# A nanobody against the toxin RelG

The target was RelG, the toxin of a bacterial toxin–antitoxin pair. Its binding site combined an arginine-rich face, a largely hydrophobic patch beside it and the C-terminal tail.

Target sequence: MTSYRVEFTTAAAKEIRKLDAQIRRRILVGIAELEREPRPPGVRKLSGYDNAWRVRIGDYRVLYEVIDDQVLVTLVRVAHRRDVYEI

Starting nanobody: EVQLVESGGGVVQPGRSLRLSCAASGFKVDDFNMHWVRQAPGKGLEWIGNIDEDGDTKYNPSLKSLVTISRDDSTNTLYLQMNSLRAEDTAIYYCARPDLLSKRLVYWGKGTLVTVSS

Numbering is sequential along each chain and follows no antibody scheme. The structures and binding effects described here, however plausible, are predictions rather than measurements.

At the start, acidic residues in the binder's CDR1 and CDR2 faced target R44, R54, R56, R61, R81 and R82. CDR3 covered target Y49, L63 and V76 and ran along the tail at Y85, E86 and I87. Each variant was made from the parent sequence, meaning the best design up to that point.

## CDR3 at the hydrophobic patch

With L101M, recognition of the target was predicted to continue essentially unaltered. The leucine had rested against target Y49, L63 and V76, with a backbone hydrogen bond to R77. Methionine kept only V76 of these and reached target E65 instead. The position apparently tolerated a different nonpolar fit, and the parent sequence was retained.

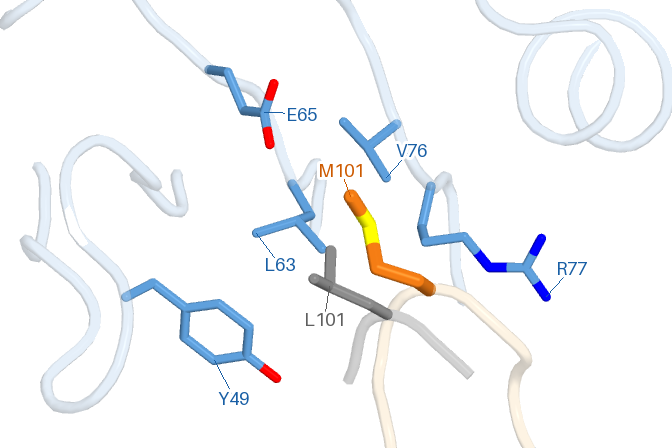
L101M, with the old side chain in gray, the new one in orange and target Y49, L63, E65, V76 and R77 in blue. Only one of the repeated predictions is pictured each time, with dashes for its possible hydrogen bonds; the text follows the consensus of the predictions, so the two can differ.

The next change was K58Y+L101Y, and its modelled effect was a tighter hold. Binder K58 had only grazed target R82 and V84, whereas tyrosine lay against R82 and hydrogen-bonded to R81. Binder Y101 gave up target L63 and R77, kept Y49 and V76, and added packing and a hydrogen bond with E65. Either tyrosine could have supplied the gain by combining a broad ring with a polar tip. Both entered the parent sequence.

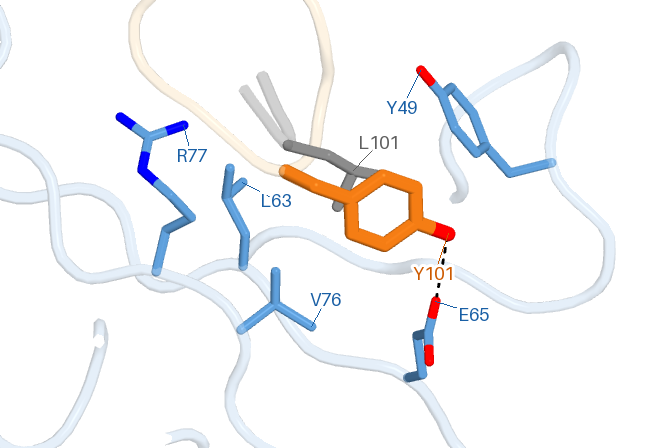
L101Y among target Y49, L63, E65, V76 and R77.

The Y101F variant was predicted to bind worse. Phenylalanine still touched target Y49, E65 and V76, but without the hydroxyl it could not hydrogen-bond to E65. Gains elsewhere, including a salt bridge from binder R104 to target E86, did not compensate. Since only the hydroxyl had been removed, its bond to the carboxylate was probably valuable, and Y101 stayed.

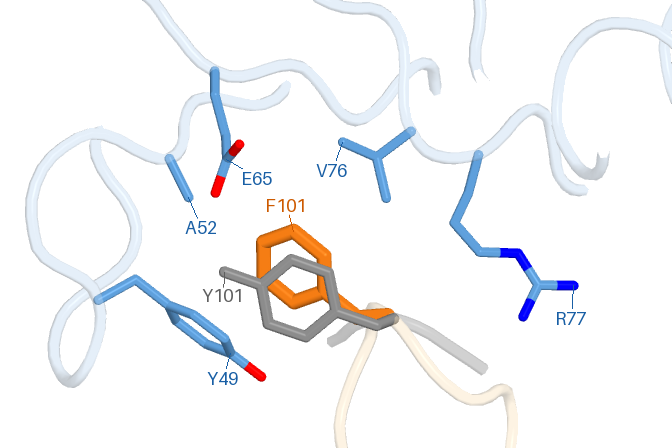
Y101F beside target Y49, E65 and V76.

## The arginine face and the start of the tail

For D54E+K103D, computed affinity declined from that of the parent sequence. The longer acid at binder position 54 kept its salt bridges to target R56 and R61 but lost R81. Binder K103 had lain against target R77, D83 and Y85, pairing with D83 despite the like charge of R77 nearby. Aspartate retained only the main-chain hydrogen bond to target E86. Either set of losses could have explained the decline, and neither replacement was kept.

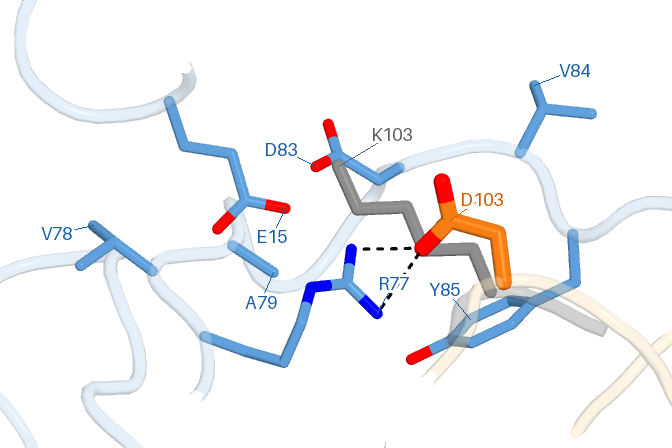
K103D near target E15, R77, D83 and Y85.

When V29I+K103P was made, predicted recognition remained about the same. Binder position 29 had no lasting contact with RelG as either valine or isoleucine. Proline at 103 gave up target D83 and Y85 while preserving the packing against R77 and the main-chain bond to E86. The lysine's salt bridge therefore seemed dispensable, at least with proline in its place. The parent sequence did not change.

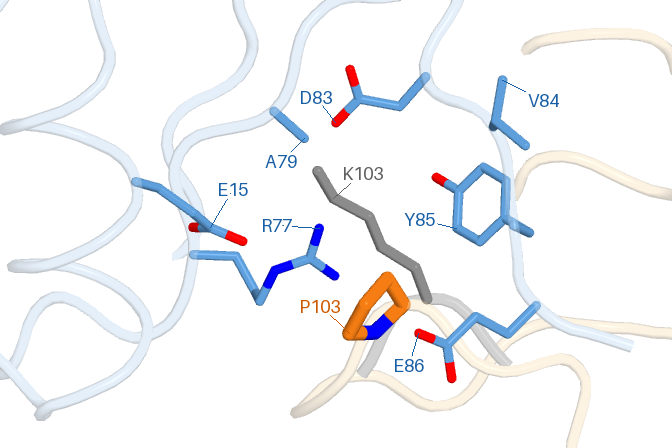
K103P near target R77, D83, Y85 and E86.

The change Y101M+K103M loosened the modelled hold. Binder M101 still touched target Y49, E65 and V76 and gained a backbone bond to R77, but the hydrogen bond to E65 disappeared. Binder M103 kept its contact with target R77 and Y85 and lost the D83 salt bridge. The result agreed with a useful hydroxyl at 101, although the two replacements could not be separated. Both were dropped.

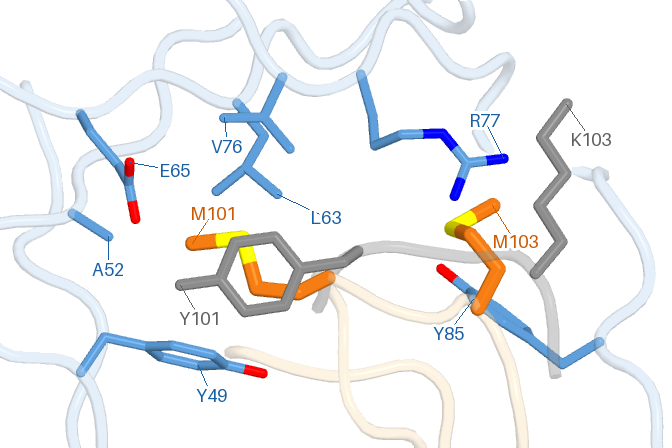
Y101M and K103M with target Y49, E65, V76, R77 and Y85.

The E53D+K103P variant was predicted to bind better. Binder E53 had paired only with target R54, while the shorter aspartate formed salt bridges with R54, R56 and R61. Proline again kept target R77 and E86, and it removed a positive charge from beside R77. Elsewhere, the backbone of binder D30 switched its hydrogen bond from target R44 to R54, and binder N33 bonded to the backbone of target R81.

Because K103P had made little difference alongside V29I, a better-seated carboxylate was the tempting explanation, but E53D was never tested alone. Both replacements were carried forward.

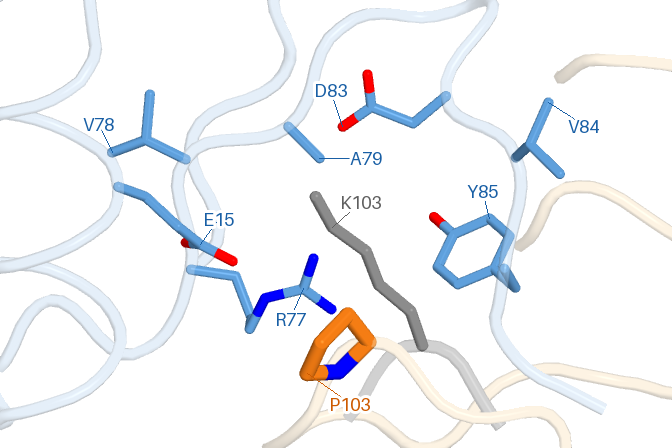
K103P with target E15, R77, D83 and Y85 around it.

With D31P+D53E, computed affinity fell far below that of the parent sequence. Binder D31 had formed a salt bridge with target R44, a hydrogen bond to the backbone of S47 and a bond from its own backbone to R54. Proline merely leaned on target R44 and L46. Glutamate at 53 kept target R54 and R61 but lost R56, and the bonds just gained by binder D30 and N33 also went. The pair appeared to unpick a polar network spanning both loops and was discarded.

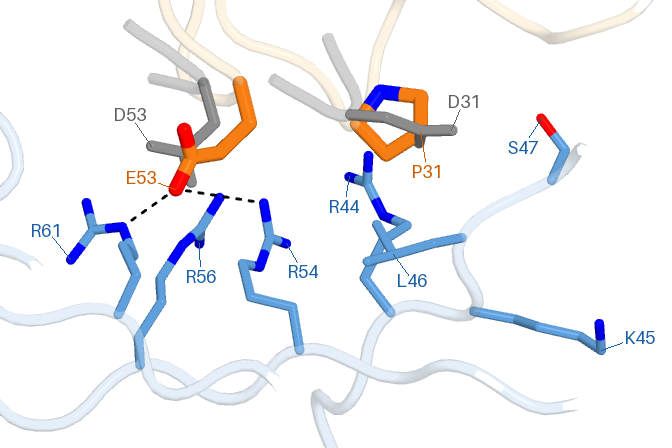
D31P and D53E facing target R44, L46, S47, R54, R56 and R61.

Once S102Q was made, recognition was predicted to improve. The local contacts did not explain this, since serine and glutamine both made just a backbone hydrogen bond to target R77. The differences lay along the tail: binder W47 met target V84, binder N50 bonded to the backbone of target D83, and binder P103 settled against target Y85. Meanwhile, binder P103 and L105 lost their main-chain bonds to target E86. The tail may have found a better seat, and Q102 joined the parent sequence.

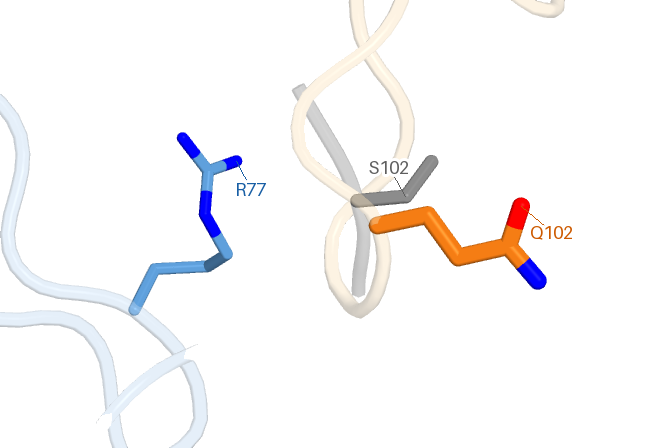
S102Q beside target R77.

The change D54F+Y107F left the modelled hold far looser. Binder D54 had paired with target R56, R61 and R81, whereas phenylalanine only rested against R81. Binder position 107 scarcely reached target Y49 with either ring. Removing a carboxylate from among arginines was the likelier cause, though it was not isolated, and neither replacement was retained.

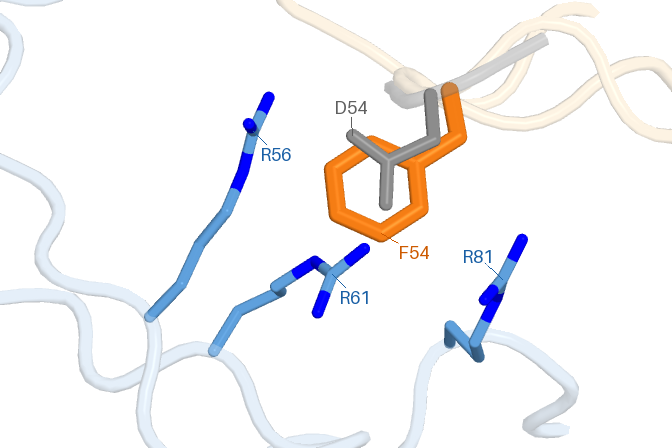
D54F among target R56, R61 and R81.

## CDR1 and the flanks of the site

The F32Y+Y58W variant was predicted to bind far worse. Binder Y32 preserved the phenylalanine's contact with target Y49 and added a hydrogen bond to the backbone of S47. Tryptophan at 58 lay against target R82, as tyrosine had. Binder D30 lost its backbone bond to target R54, but the contacts offered little to explain so large a drop. An added hydrogen bond was evidently no guarantee, and the variant was set aside.

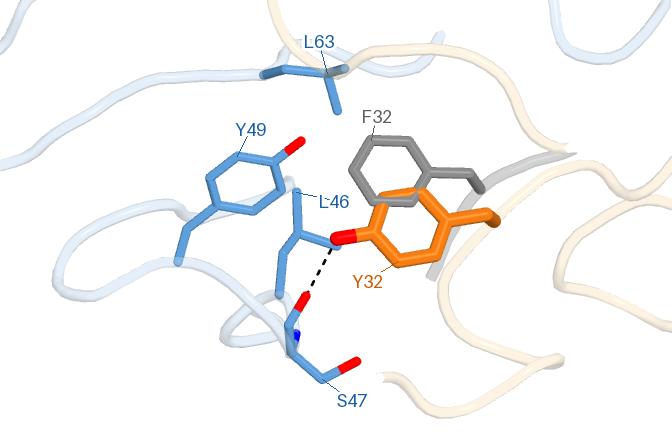
F32Y near target L46, S47, Y49 and L63.

For D30E+P103I, computed affinity showed a steep decline. Binder D30 had made a salt bridge to target R44 and a backbone bond to R54, and glutamate was left with only a backbone bond to R44. Isoleucine at 103 kept target Y85 and added R77, yet binder N33, W47 and N50 lost their contacts with target R81, V84 and D83, respectively. The longer acid or the loss of proline's rigidity may have shifted the loops. The parent sequence stood.

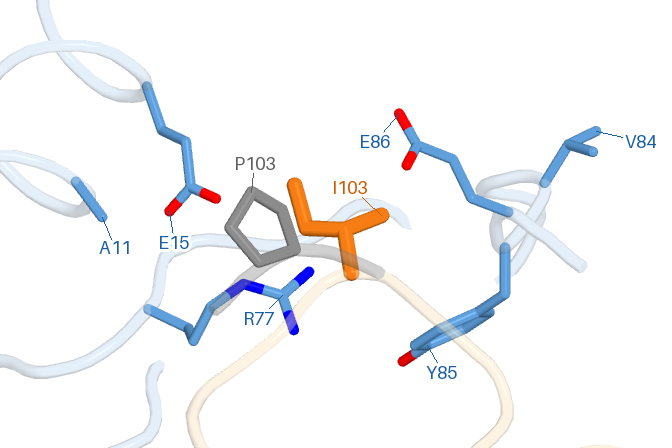
P103I near target R77, V84, Y85 and E86.

With D30S+D53L, recognition was expected to deteriorate sharply. The binder could not be placed reliably on RelG, so no new contacts could be read. In the parent sequence, D30 had paired with target R44, and D53 with target R54, R56 and R61. Neutralizing both plausibly removed much of the attraction to this basic surface, and both aspartates stayed.

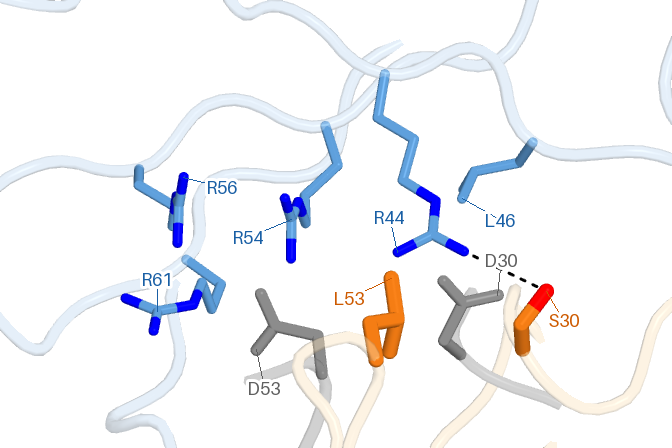
D30S and D53L with target R44, L46, R54, R56 and R61.

## The base of CDR3 and its neighbouring loops

The change Y58W+R97Y gave a much looser predicted hold. Tryptophan again matched tyrosine's contact with target R82. Binder R97 had hydrogen-bonded to target Y49, while Y97 found no stable partner, and binder L100 lost its contact with target V76. Both variants containing W58 had now fared badly, which cast suspicion on the larger ring without isolating it. Neither replacement was adopted.

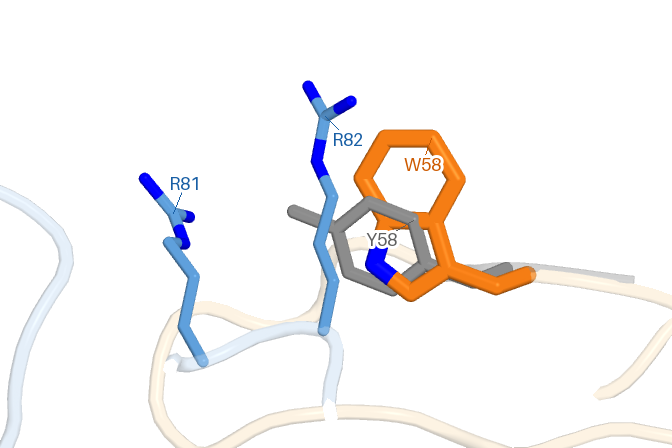
Y58W beside target R81 and R82.

The F32A+L100I variant was modelled as binding far worse. Alanine at 32 no longer reached target Y49, where the phenyl ring had rested. Isoleucine at 100 kept the leucine's packing against target Y49, L63 and V76 and added a backbone bond to Y49. Binder D30 and D31 both lost their backbone bonds to target R54, suggesting that F32 might also have braced CDR1, although the branched isoleucine could have contributed. The parent sequence was kept.

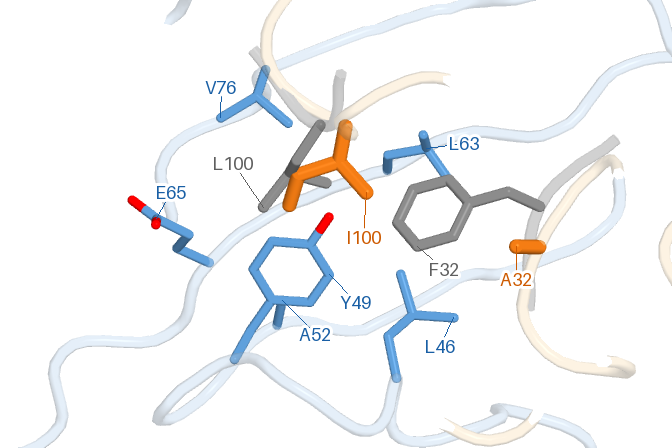
F32A and L100I around target L46, Y49, L63 and V76.

For D53Y+L105D, predicted affinity dropped far below that of the parent sequence. Tyrosine at 53 still lay against target R54 and R61 but formed none of the aspartate's salt bridges, and neighbouring binder D54 lost target R81. Binder L105 had touched target Y85, whereas aspartate made no persistent contact. Each replacement seemed ill matched, one removing charge from the basic face and the other putting charge beside an aromatic ring. Neither was kept.

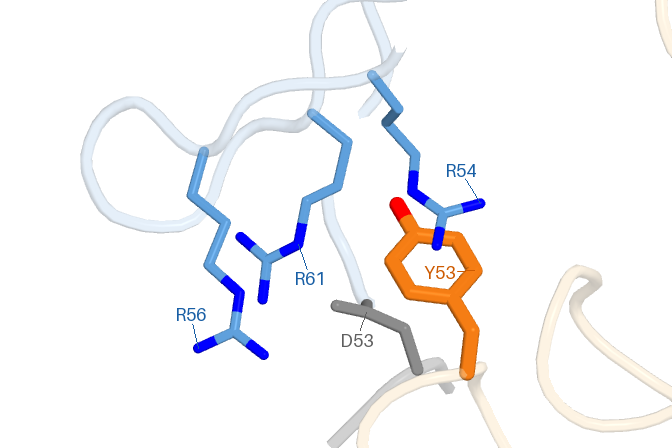
D53Y facing target R54, R56 and R61.

## The whole interface

The best design was E53D+K58Y+L101Y+S102Q+K103P. It was predicted to bind far better than the starting nanobody, and its interface was modelled with confidence.

Final sequence: EVQLVESGGGVVQPGRSLRLSCAASGFKVDDFNMHWVRQAPGKGLEWIGNIDDDGDTYYNPSLKSLVTISRDDSTNTLYLQMNSLRAEDTAIYYCARPDLYQPRLVYWGKGTLVTVSS

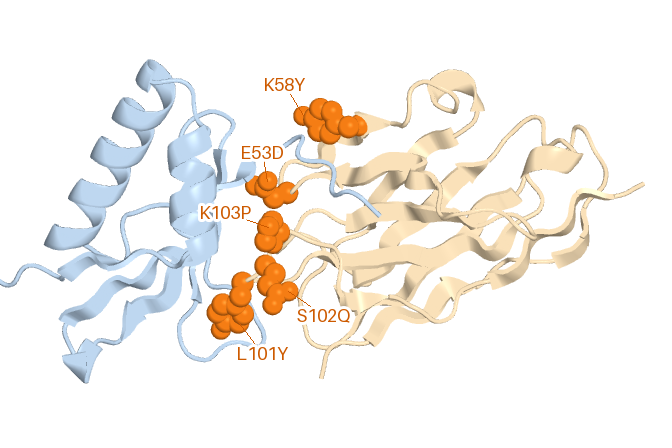
The final complex, with RelG in pale blue, the binder in pale orange and the side chains that differ from the start as orange spheres.

The predictions favored an acidic CDR1 and CDR2 against RelG's arginines. Binder D30 and D31 met target R44, while binder D52, D53, D54 and D56 together engaged target R54, R56, R61 and R81. Length seemed to matter as well as charge, since variants introducing glutamate at 30, 53 or 54 all lost ground, though each carried a second replacement.

At the hydrophobic patch, the favored design placed binder F32 and L100 against target Y49, with binder R97 hydrogen-bonded to it. The clearest single preference was for tyrosine over phenylalanine at binder 101, where the hydroxyl reached target E65. Glutamine was preferred to serine at 102, perhaps indirectly. Along the tail, binder Y58 covered target R82, binder H35, P98, P103 and L105 surrounded target Y85, and framework V37, L45 and W108 held target I87.

On the evidence of paired replacements, the predictions argued against neutralizing or lengthening the aspartates, shrinking F32, replacing R97 with tyrosine, enlarging Y58 to tryptophan, or putting an acid at 103 or 105. They favored short carboxylates on the arginine face and mainly nonpolar or aromatic side chains over the patch and tail.